Designing a nanobody against rhodocoxin

This site on rhodocoxin, from Pseudomonadota, poses a problem of mixed chemistry: glutamates and an arginine share the surface with polar loops and strands bearing nonpolar side chains. A binder has to accommodate both signs of charge while paying for the water it displaces. All structures here, and all verdicts on whether a mutation helps, hurts or preserves binding, are computed rather than measured.

Target sequence: MPGVTVILREGEAVAVEAEIGVSMMEAIRNAGIDEVVALCGGSCSCATCHVFVEEGAEALPEMGADEADMLECSLYRQPNSRLSCQLPVTAATAGLVVRIAPEE

Starting nanobody: EVQLVESGGGLVQPGGSLTLSCAASGFTFRIIEDAWYRQAPGKKRELVAGIFSSGSILYDDSVKGRFTISRDNAKNSVYLQMNSLRAEDTAVYYCARLIRLPSGRAEFVWGQGTLVTVSS

Numbering is sequential along each chain, with no antibody scheme. Mutations are always in the binder, and each design is made from and compared with the parent sequence, meaning the best so far.

1. One would expect p.Glu33Gln/p.Ser54Tyr/p.Arg100Leu/p.Phe108Gln to bind far more weakly than the parent sequence. In the parent, CDR1 Glu33 and CDR3 Arg100 form salt bridges with target Arg99 and Glu55, respectively. CDR3 Phe108 covers target Ile7, Gly11 and Ala13, while CDR2 Ser54 has no stable partner. The variant cannot be placed reliably, plausibly because both bridges and the ring go at once, and it is dropped.

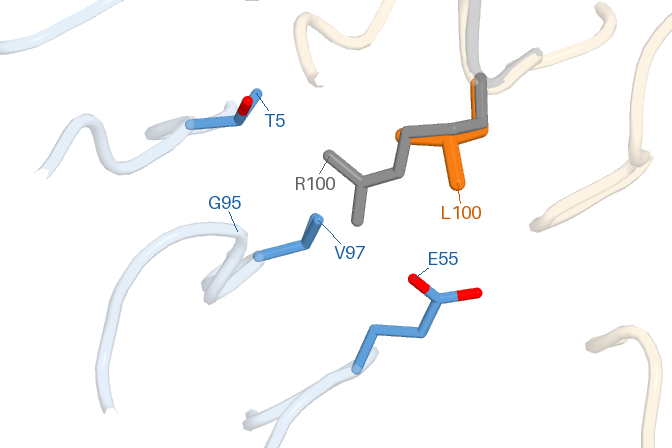
Mutation p.Arg100Leu overlaid on the parent pose, with the old side chain gray, the new one orange, and target Thr5, Glu55, Gly95 and Val97 blue. Here and below, any dashes link polar atoms that lie close in one sampled model; the text counts only contacts that most of the models share.

2. Relative to the parent sequence, p.Ile32Tyr/p.Arg100His/p.Arg105Tyr/p.Phe108Gln makes a much poorer predicted binder. CDR1 Ile32 rests against target Glu55 in the parent, and CDR3 Arg105 only grazes target Ala15. No convincing complex emerges. Losing binder Arg100 and Phe108 again is suggestive, but neither change is isolated. The parent stays.

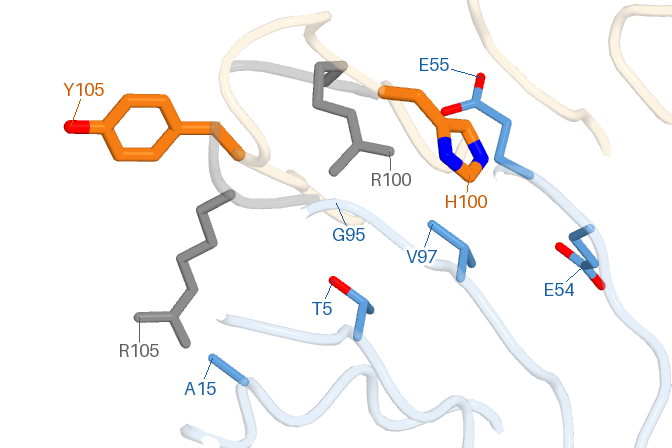
Mutations p.Arg100His/p.Arg105Tyr on the parent pose, near target Ala15, Glu55 and Gly95.

3. The predicted effect of p.Leu58Gln on affinity is beneficial. In CDR2, leucine lies against target Phe52 and Gln78, whereas glutamine hydrogen-bonds to target Asn80. An amide seems to suit this polar loop, even though some contacts lapse elsewhere, including the salt bridge from framework Lys44 to target Glu10. This becomes the parent sequence.

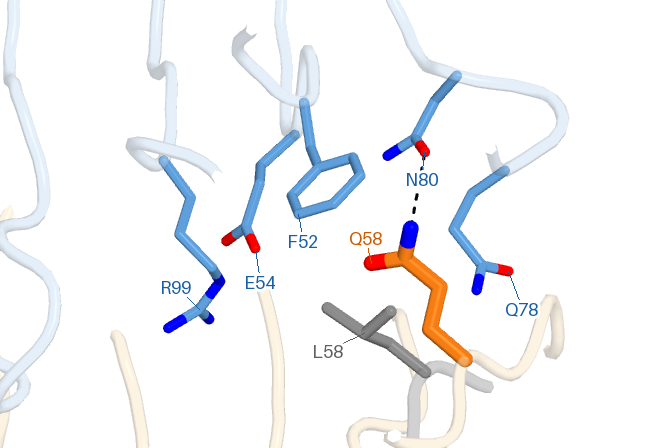
Mutation p.Leu58Gln beside target Phe52, Gln78 and Asn80.

4. One would expect p.Leu98Asp to bind much more weakly. CDR3 Leu98 only brushes target Ile7, Glu54 and Val97, yet aspartate leaves no dependable binding geometry. A carboxylate probably pays heavily for shedding water between nonpolar groups and another acid. Leucine is kept.

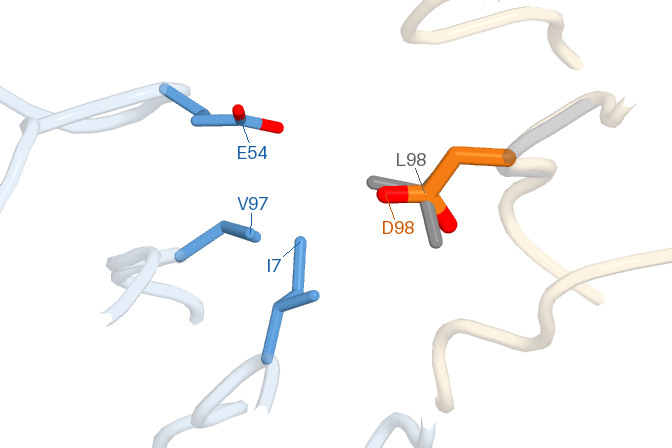
Mutation p.Leu98Asp on the parent pose, with target Ile7, Glu54 and Val97.

5. Relative to the parent sequence, p.Glu33Lys/p.Arg105Leu makes a better predicted binder. Binder Glu33 pairs with target Arg99 but sits near target Glu54. Lysine reverses that compromise, packing and forming a salt bridge with the glutamate while approaching the arginine. Binder Arg105 has no lasting contact, whereas leucine settles on target Gly3 and Val4, and neighbouring binder Ala106 now reaches target Val97. Either mutation could supply the gain, and both are carried forward.

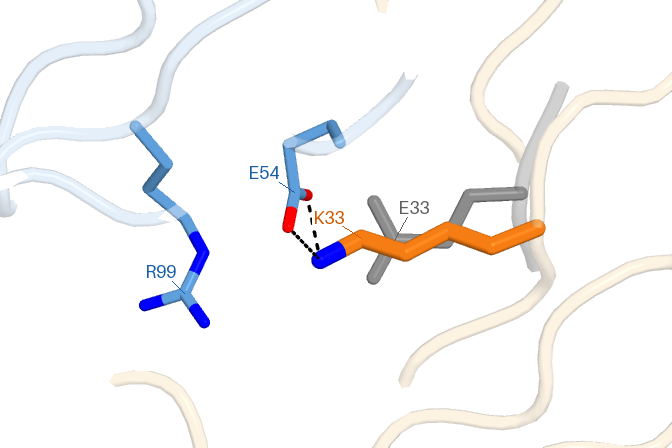
Mutation p.Glu33Lys with target Glu54 and Arg99.

6. The predicted effect of p.Phe108Ser on affinity is strongly detrimental. The parent's ring lies over target Ile7 and Gly11, and with serine the binder finds no well-defined position. This single mutation suggests that the patch needs nonpolar bulk, which a small hydroxyl side chain cannot supply. Phenylalanine stays.

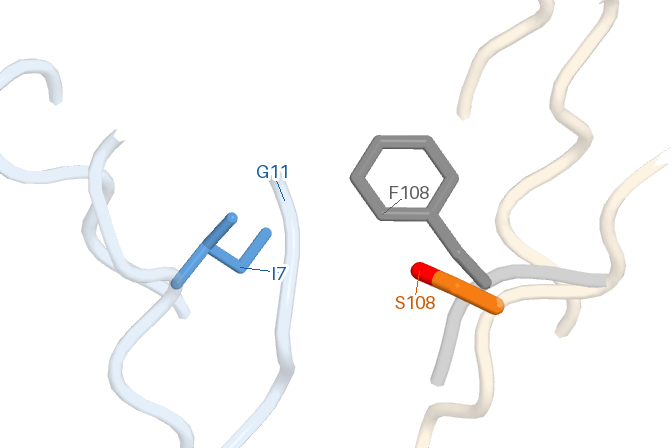
Mutation p.Phe108Ser on the parent pose, with target Ile7 and Gly11.

7. One would expect p.Phe52Tyr/p.Ser54Asp/p.Gln58Glu/p.Gly104Asn to bind more tightly. CDR2 Tyr52 keeps the ring contact with target Glu54 and adds hydrogen bonds to it and target Asn80. Binder Glu58 gives up glutamine's bond to target Asn80 for one to Gln78 and a salt bridge with Arg99, although target Glu54 is close. Binder Asp54, like the serine, has no steady partner, and CDR3 Asn104 skims target Ala94 and Gly95, adding little to glycine's contact. The new polar network is a plausible cause, though this design cannot apportion credit. All four mutations enter the parent sequence.

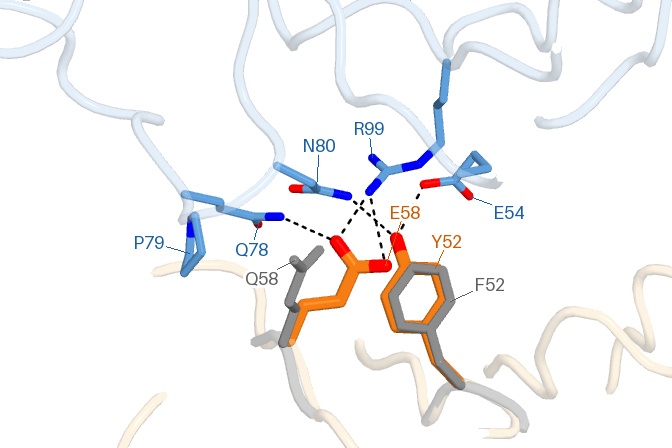
Mutations p.Phe52Tyr/p.Gln58Glu with target Glu54, Gln78, Asn80 and Arg99.

8. Relative to the new parent, p.Arg100Tyr/p.Asn104Arg/p.Ala106Ser/p.Phe108His makes a far poorer predicted binder. Binder Arg100 normally holds target Glu55 and the Gly95 backbone. Binder Ala106 fits against target Thr5 and Val97, with a backbone hydrogen bond to the threonine. Removing that arginine while making two packing residues more polar may explain why no reliable complex is found. None of the mutations is kept.

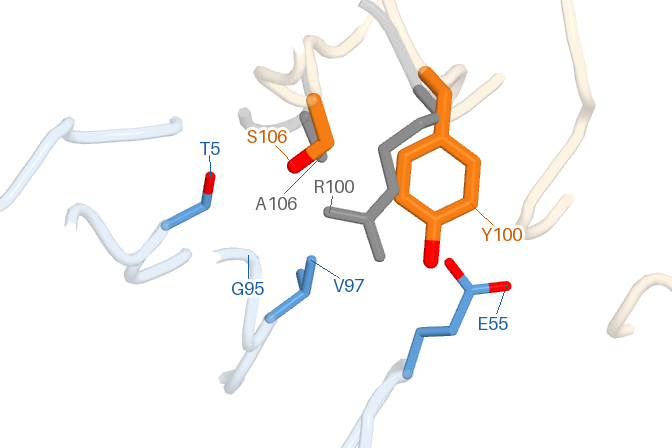
Mutations p.Arg100Tyr/p.Ala106Ser on the parent pose, with target Thr5, Glu55, Gly95 and Val97.

9. For p.Leu98Gly/p.Leu105Phe, the computed effect on affinity is severely detrimental. In the parent, binder Leu98 meets target Ile7, and binder Leu105 covers target Gly3, Val4 and Ala15. Glycine may leave a cavity or loosen the loop, and phenylalanine may fit poorly, but the variant's placement is too uncertain to tell. Both leucines remain.

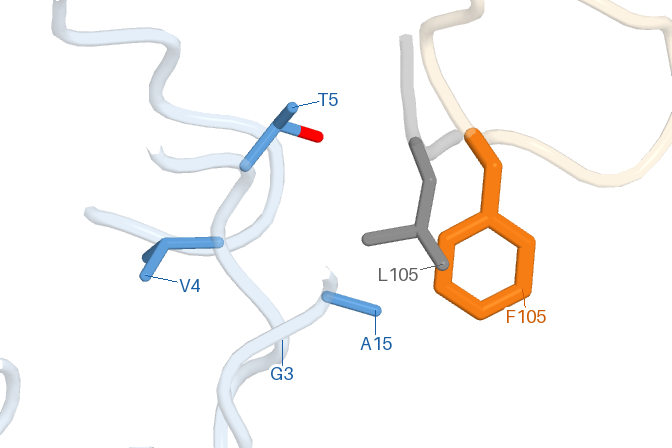
Mutation p.Leu105Phe on the parent pose, with target Gly3, Val4, Thr5 and Ala15.

10. One would expect p.Arg30Tyr/p.Ile32Asn/p.Tyr52His/p.Asn104His to bind far more weakly. The parent holds target Glu55 through a salt bridge from CDR1 Arg30 and packing from Ile32, while binder Tyr52 engages target Glu54 and Asn80. The variant has no trustworthy orientation, perhaps because several partners of the acidic pair change together. It is set aside.

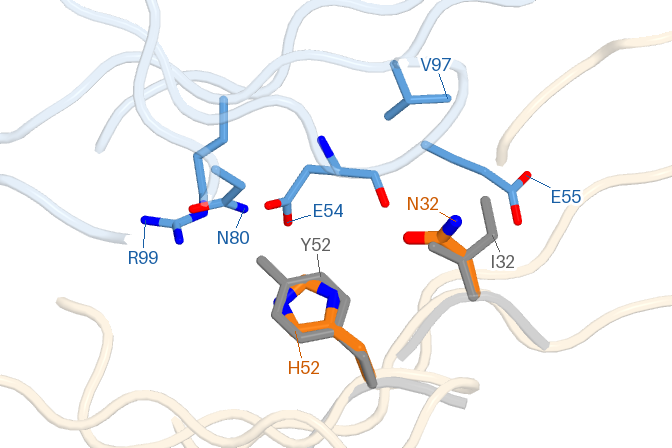
Mutations p.Ile32Asn/p.Tyr52His on the parent pose, near target Glu54, Glu55 and Asn80.

11. Relative to the parent sequence, p.Lys33His makes a poorer predicted binder. Lysine's packing and salt bridge with target Glu54 give way to a hydrogen bond. Histidine, mostly neutral, avoids the like charge near target Arg99, which gains contacts from binder Leu47 and Tyr52, but this apparently does not repay the lost ion pair. Lysine stays.

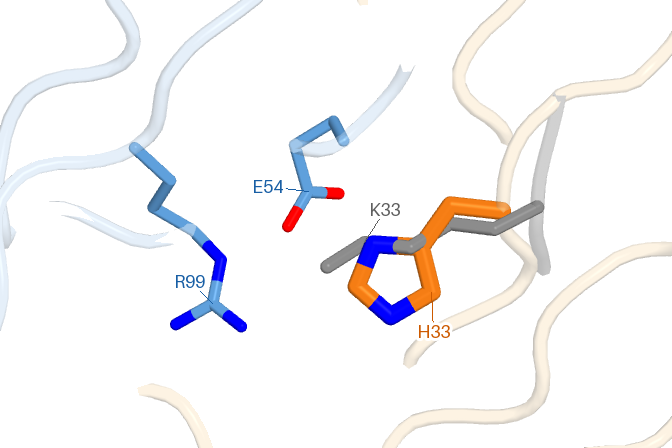
Mutation p.Lys33His with target Glu54 and Arg99.

12. For p.Tyr52Phe, essentially no effect on affinity is expected. The ring still rests on target Glu54, but its hydrogen bonds to that residue and target Asn80 disappear, as does the bond from binder Glu58 to target Gln78. These bonds seem to add little, perhaps because water is an equally good partner, so the hydroxyl is unlikely to explain design 7. The parent keeps tyrosine.

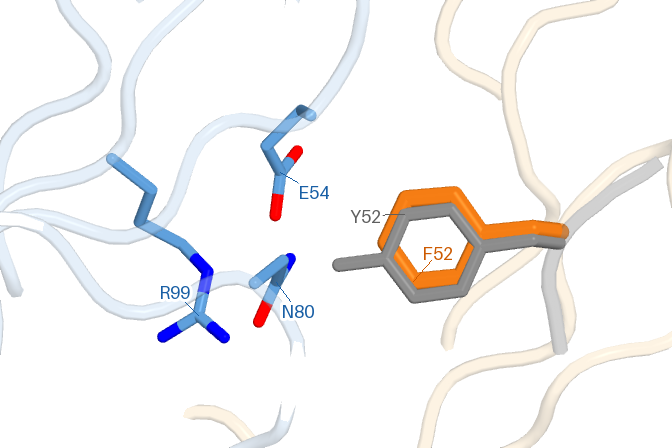
Mutation p.Tyr52Phe with target Glu54, Asn80 and Arg99.

13. One would expect p.Ile32Phe/p.Lys33Arg/p.Asn104His/p.Phe108Val to bind much more weakly. Binder Phe32 still leans on target Glu55, binder Arg33 still pairs with target Glu54, and binder His104 remains peripheral. Valine, however, hardly reaches target Ile7. Binder Leu98 also loses that isoleucine, and binder Arg100 loses its bridge to target Glu55. A loosened CDR3 is a reasonable inference, with no single mutation proven responsible. The parent is unchanged.

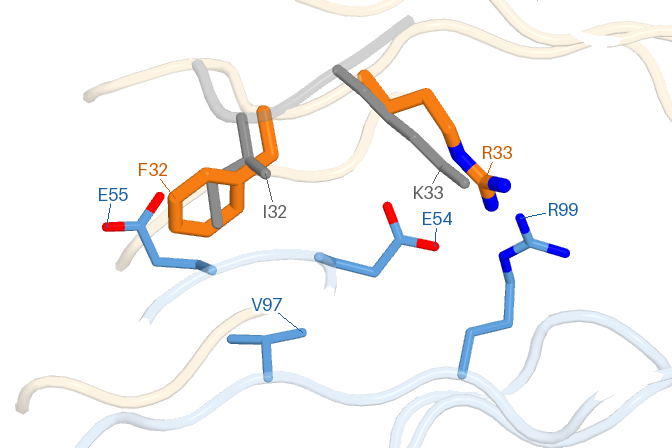
Mutations p.Ile32Phe/p.Lys33Arg with target Glu54, Glu55, Val97 and Arg99.

14. Against the parent sequence, p.Asn104Gly/p.Ala106Val makes a far poorer predicted binder. Binder Asn104 scarcely meets the target, whereas Ala106 sits directly on target Thr5 and Val97. The variant's binding mode is unresolved. Since earlier parents tolerate the glycine, the likelier cause is branched valine crowding the backbone hydrogen bond to target Thr5, although it is not tested alone. Neither mutation is retained.

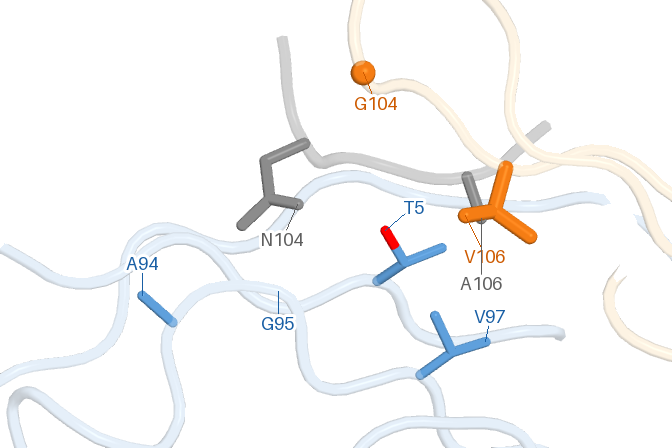
Mutations p.Asn104Gly/p.Ala106Val with target Thr5, Ala94, Gly95 and Val97.

15. The modelled effect of p.Arg30Tyr/p.Leu105Trp/p.Glu107Arg/p.Phe108Val on affinity is strongly detrimental. In order, these remove a charged partner of target Glu55, enlarge the side chain over target Gly3 and Val4, reverse a CDR3 charge grazing target Ala13, and shrink the cover on target Ile7. Without a credible complex, the contacts cannot show which matters most. The parent stands.

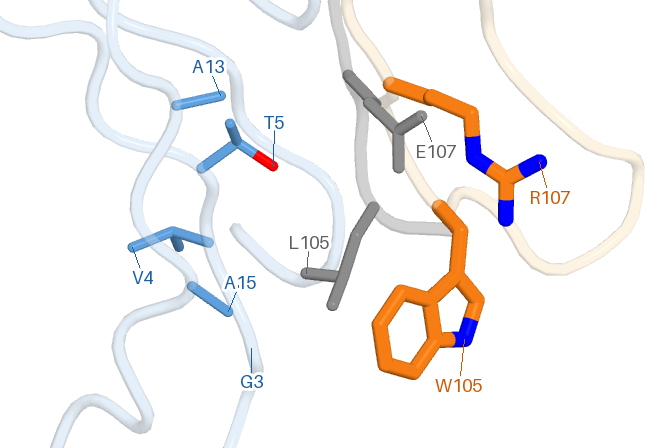
Mutations p.Leu105Trp/p.Glu107Arg on the parent pose, with target Gly3, Val4, Ala13 and Ala15.

16. One would expect p.Glu58Leu/p.Leu98Asn/p.Arg100Ser/p.Ala106Val to bind far more weakly. The binder gives up the charges paired with target Arg99 and Glu55, puts an amide by target Ile7 and adds bulk by target Thr5. Any of these could explain why the variant has no clear seat on the target, and it is discarded.

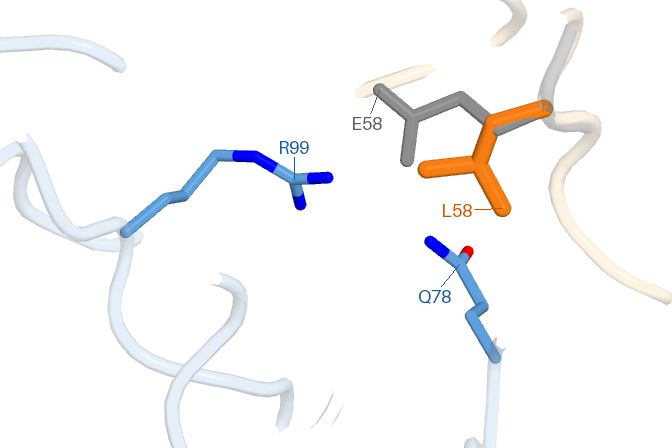
Mutation p.Glu58Leu on the parent pose, with target Gln78 and Arg99.

The best overall is design 7, which differs from the start by p.Glu33Lys/p.Phe52Tyr/p.Ser54Asp/p.Leu58Glu/p.Gly104Asn/p.Arg105Leu. It is predicted to bind far better than the starting nanobody, through a confidently modelled interface.

Final sequence: EVQLVESGGGLVQPGGSLTLSCAASGFTFRIIKDAWYRQAPGKKRELVAGIYSDGSIEYDDSVKGRFTISRDNAKNSVYLQMNSLRAEDTAVYYCARLIRLPSNLAEFVWGQGTLVTVSS

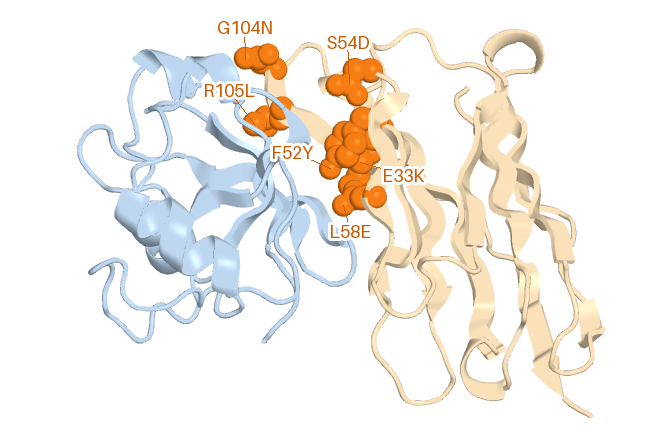
The whole final complex, with the target pale blue, the binder pale orange and side chains that differ from the start as orange spheres.

The predictions favor a CDR3 that lays well-fitted nonpolar side chains across the target's strands: Leu98 and Phe108 on target Ile7, Leu105 on target Gly3, Val4 and Ala15, and a small Ala106 bonded through its backbone to target Thr5. The evidence is cleanest at binder positions 98 and 108, which are tested singly. Framework Tyr37, Lys44, Arg45 and Trp110 enclose target Glu10 and Gly11, but are never varied.

Around that patch, they favor charges matched locally: binder Lys33 for target Glu54, binder Arg30 and Arg100 for target Glu55 (both changed only in combinations), and a polar residue at binder position 58, where glutamate reaches target Arg99. Tyrosine and phenylalanine serve about equally at binder position 52. The predictions argue against an acid at binder position 98, a small or polar residue at 108, histidine in place of Lys33 and, less certainly, extra bulk at 106.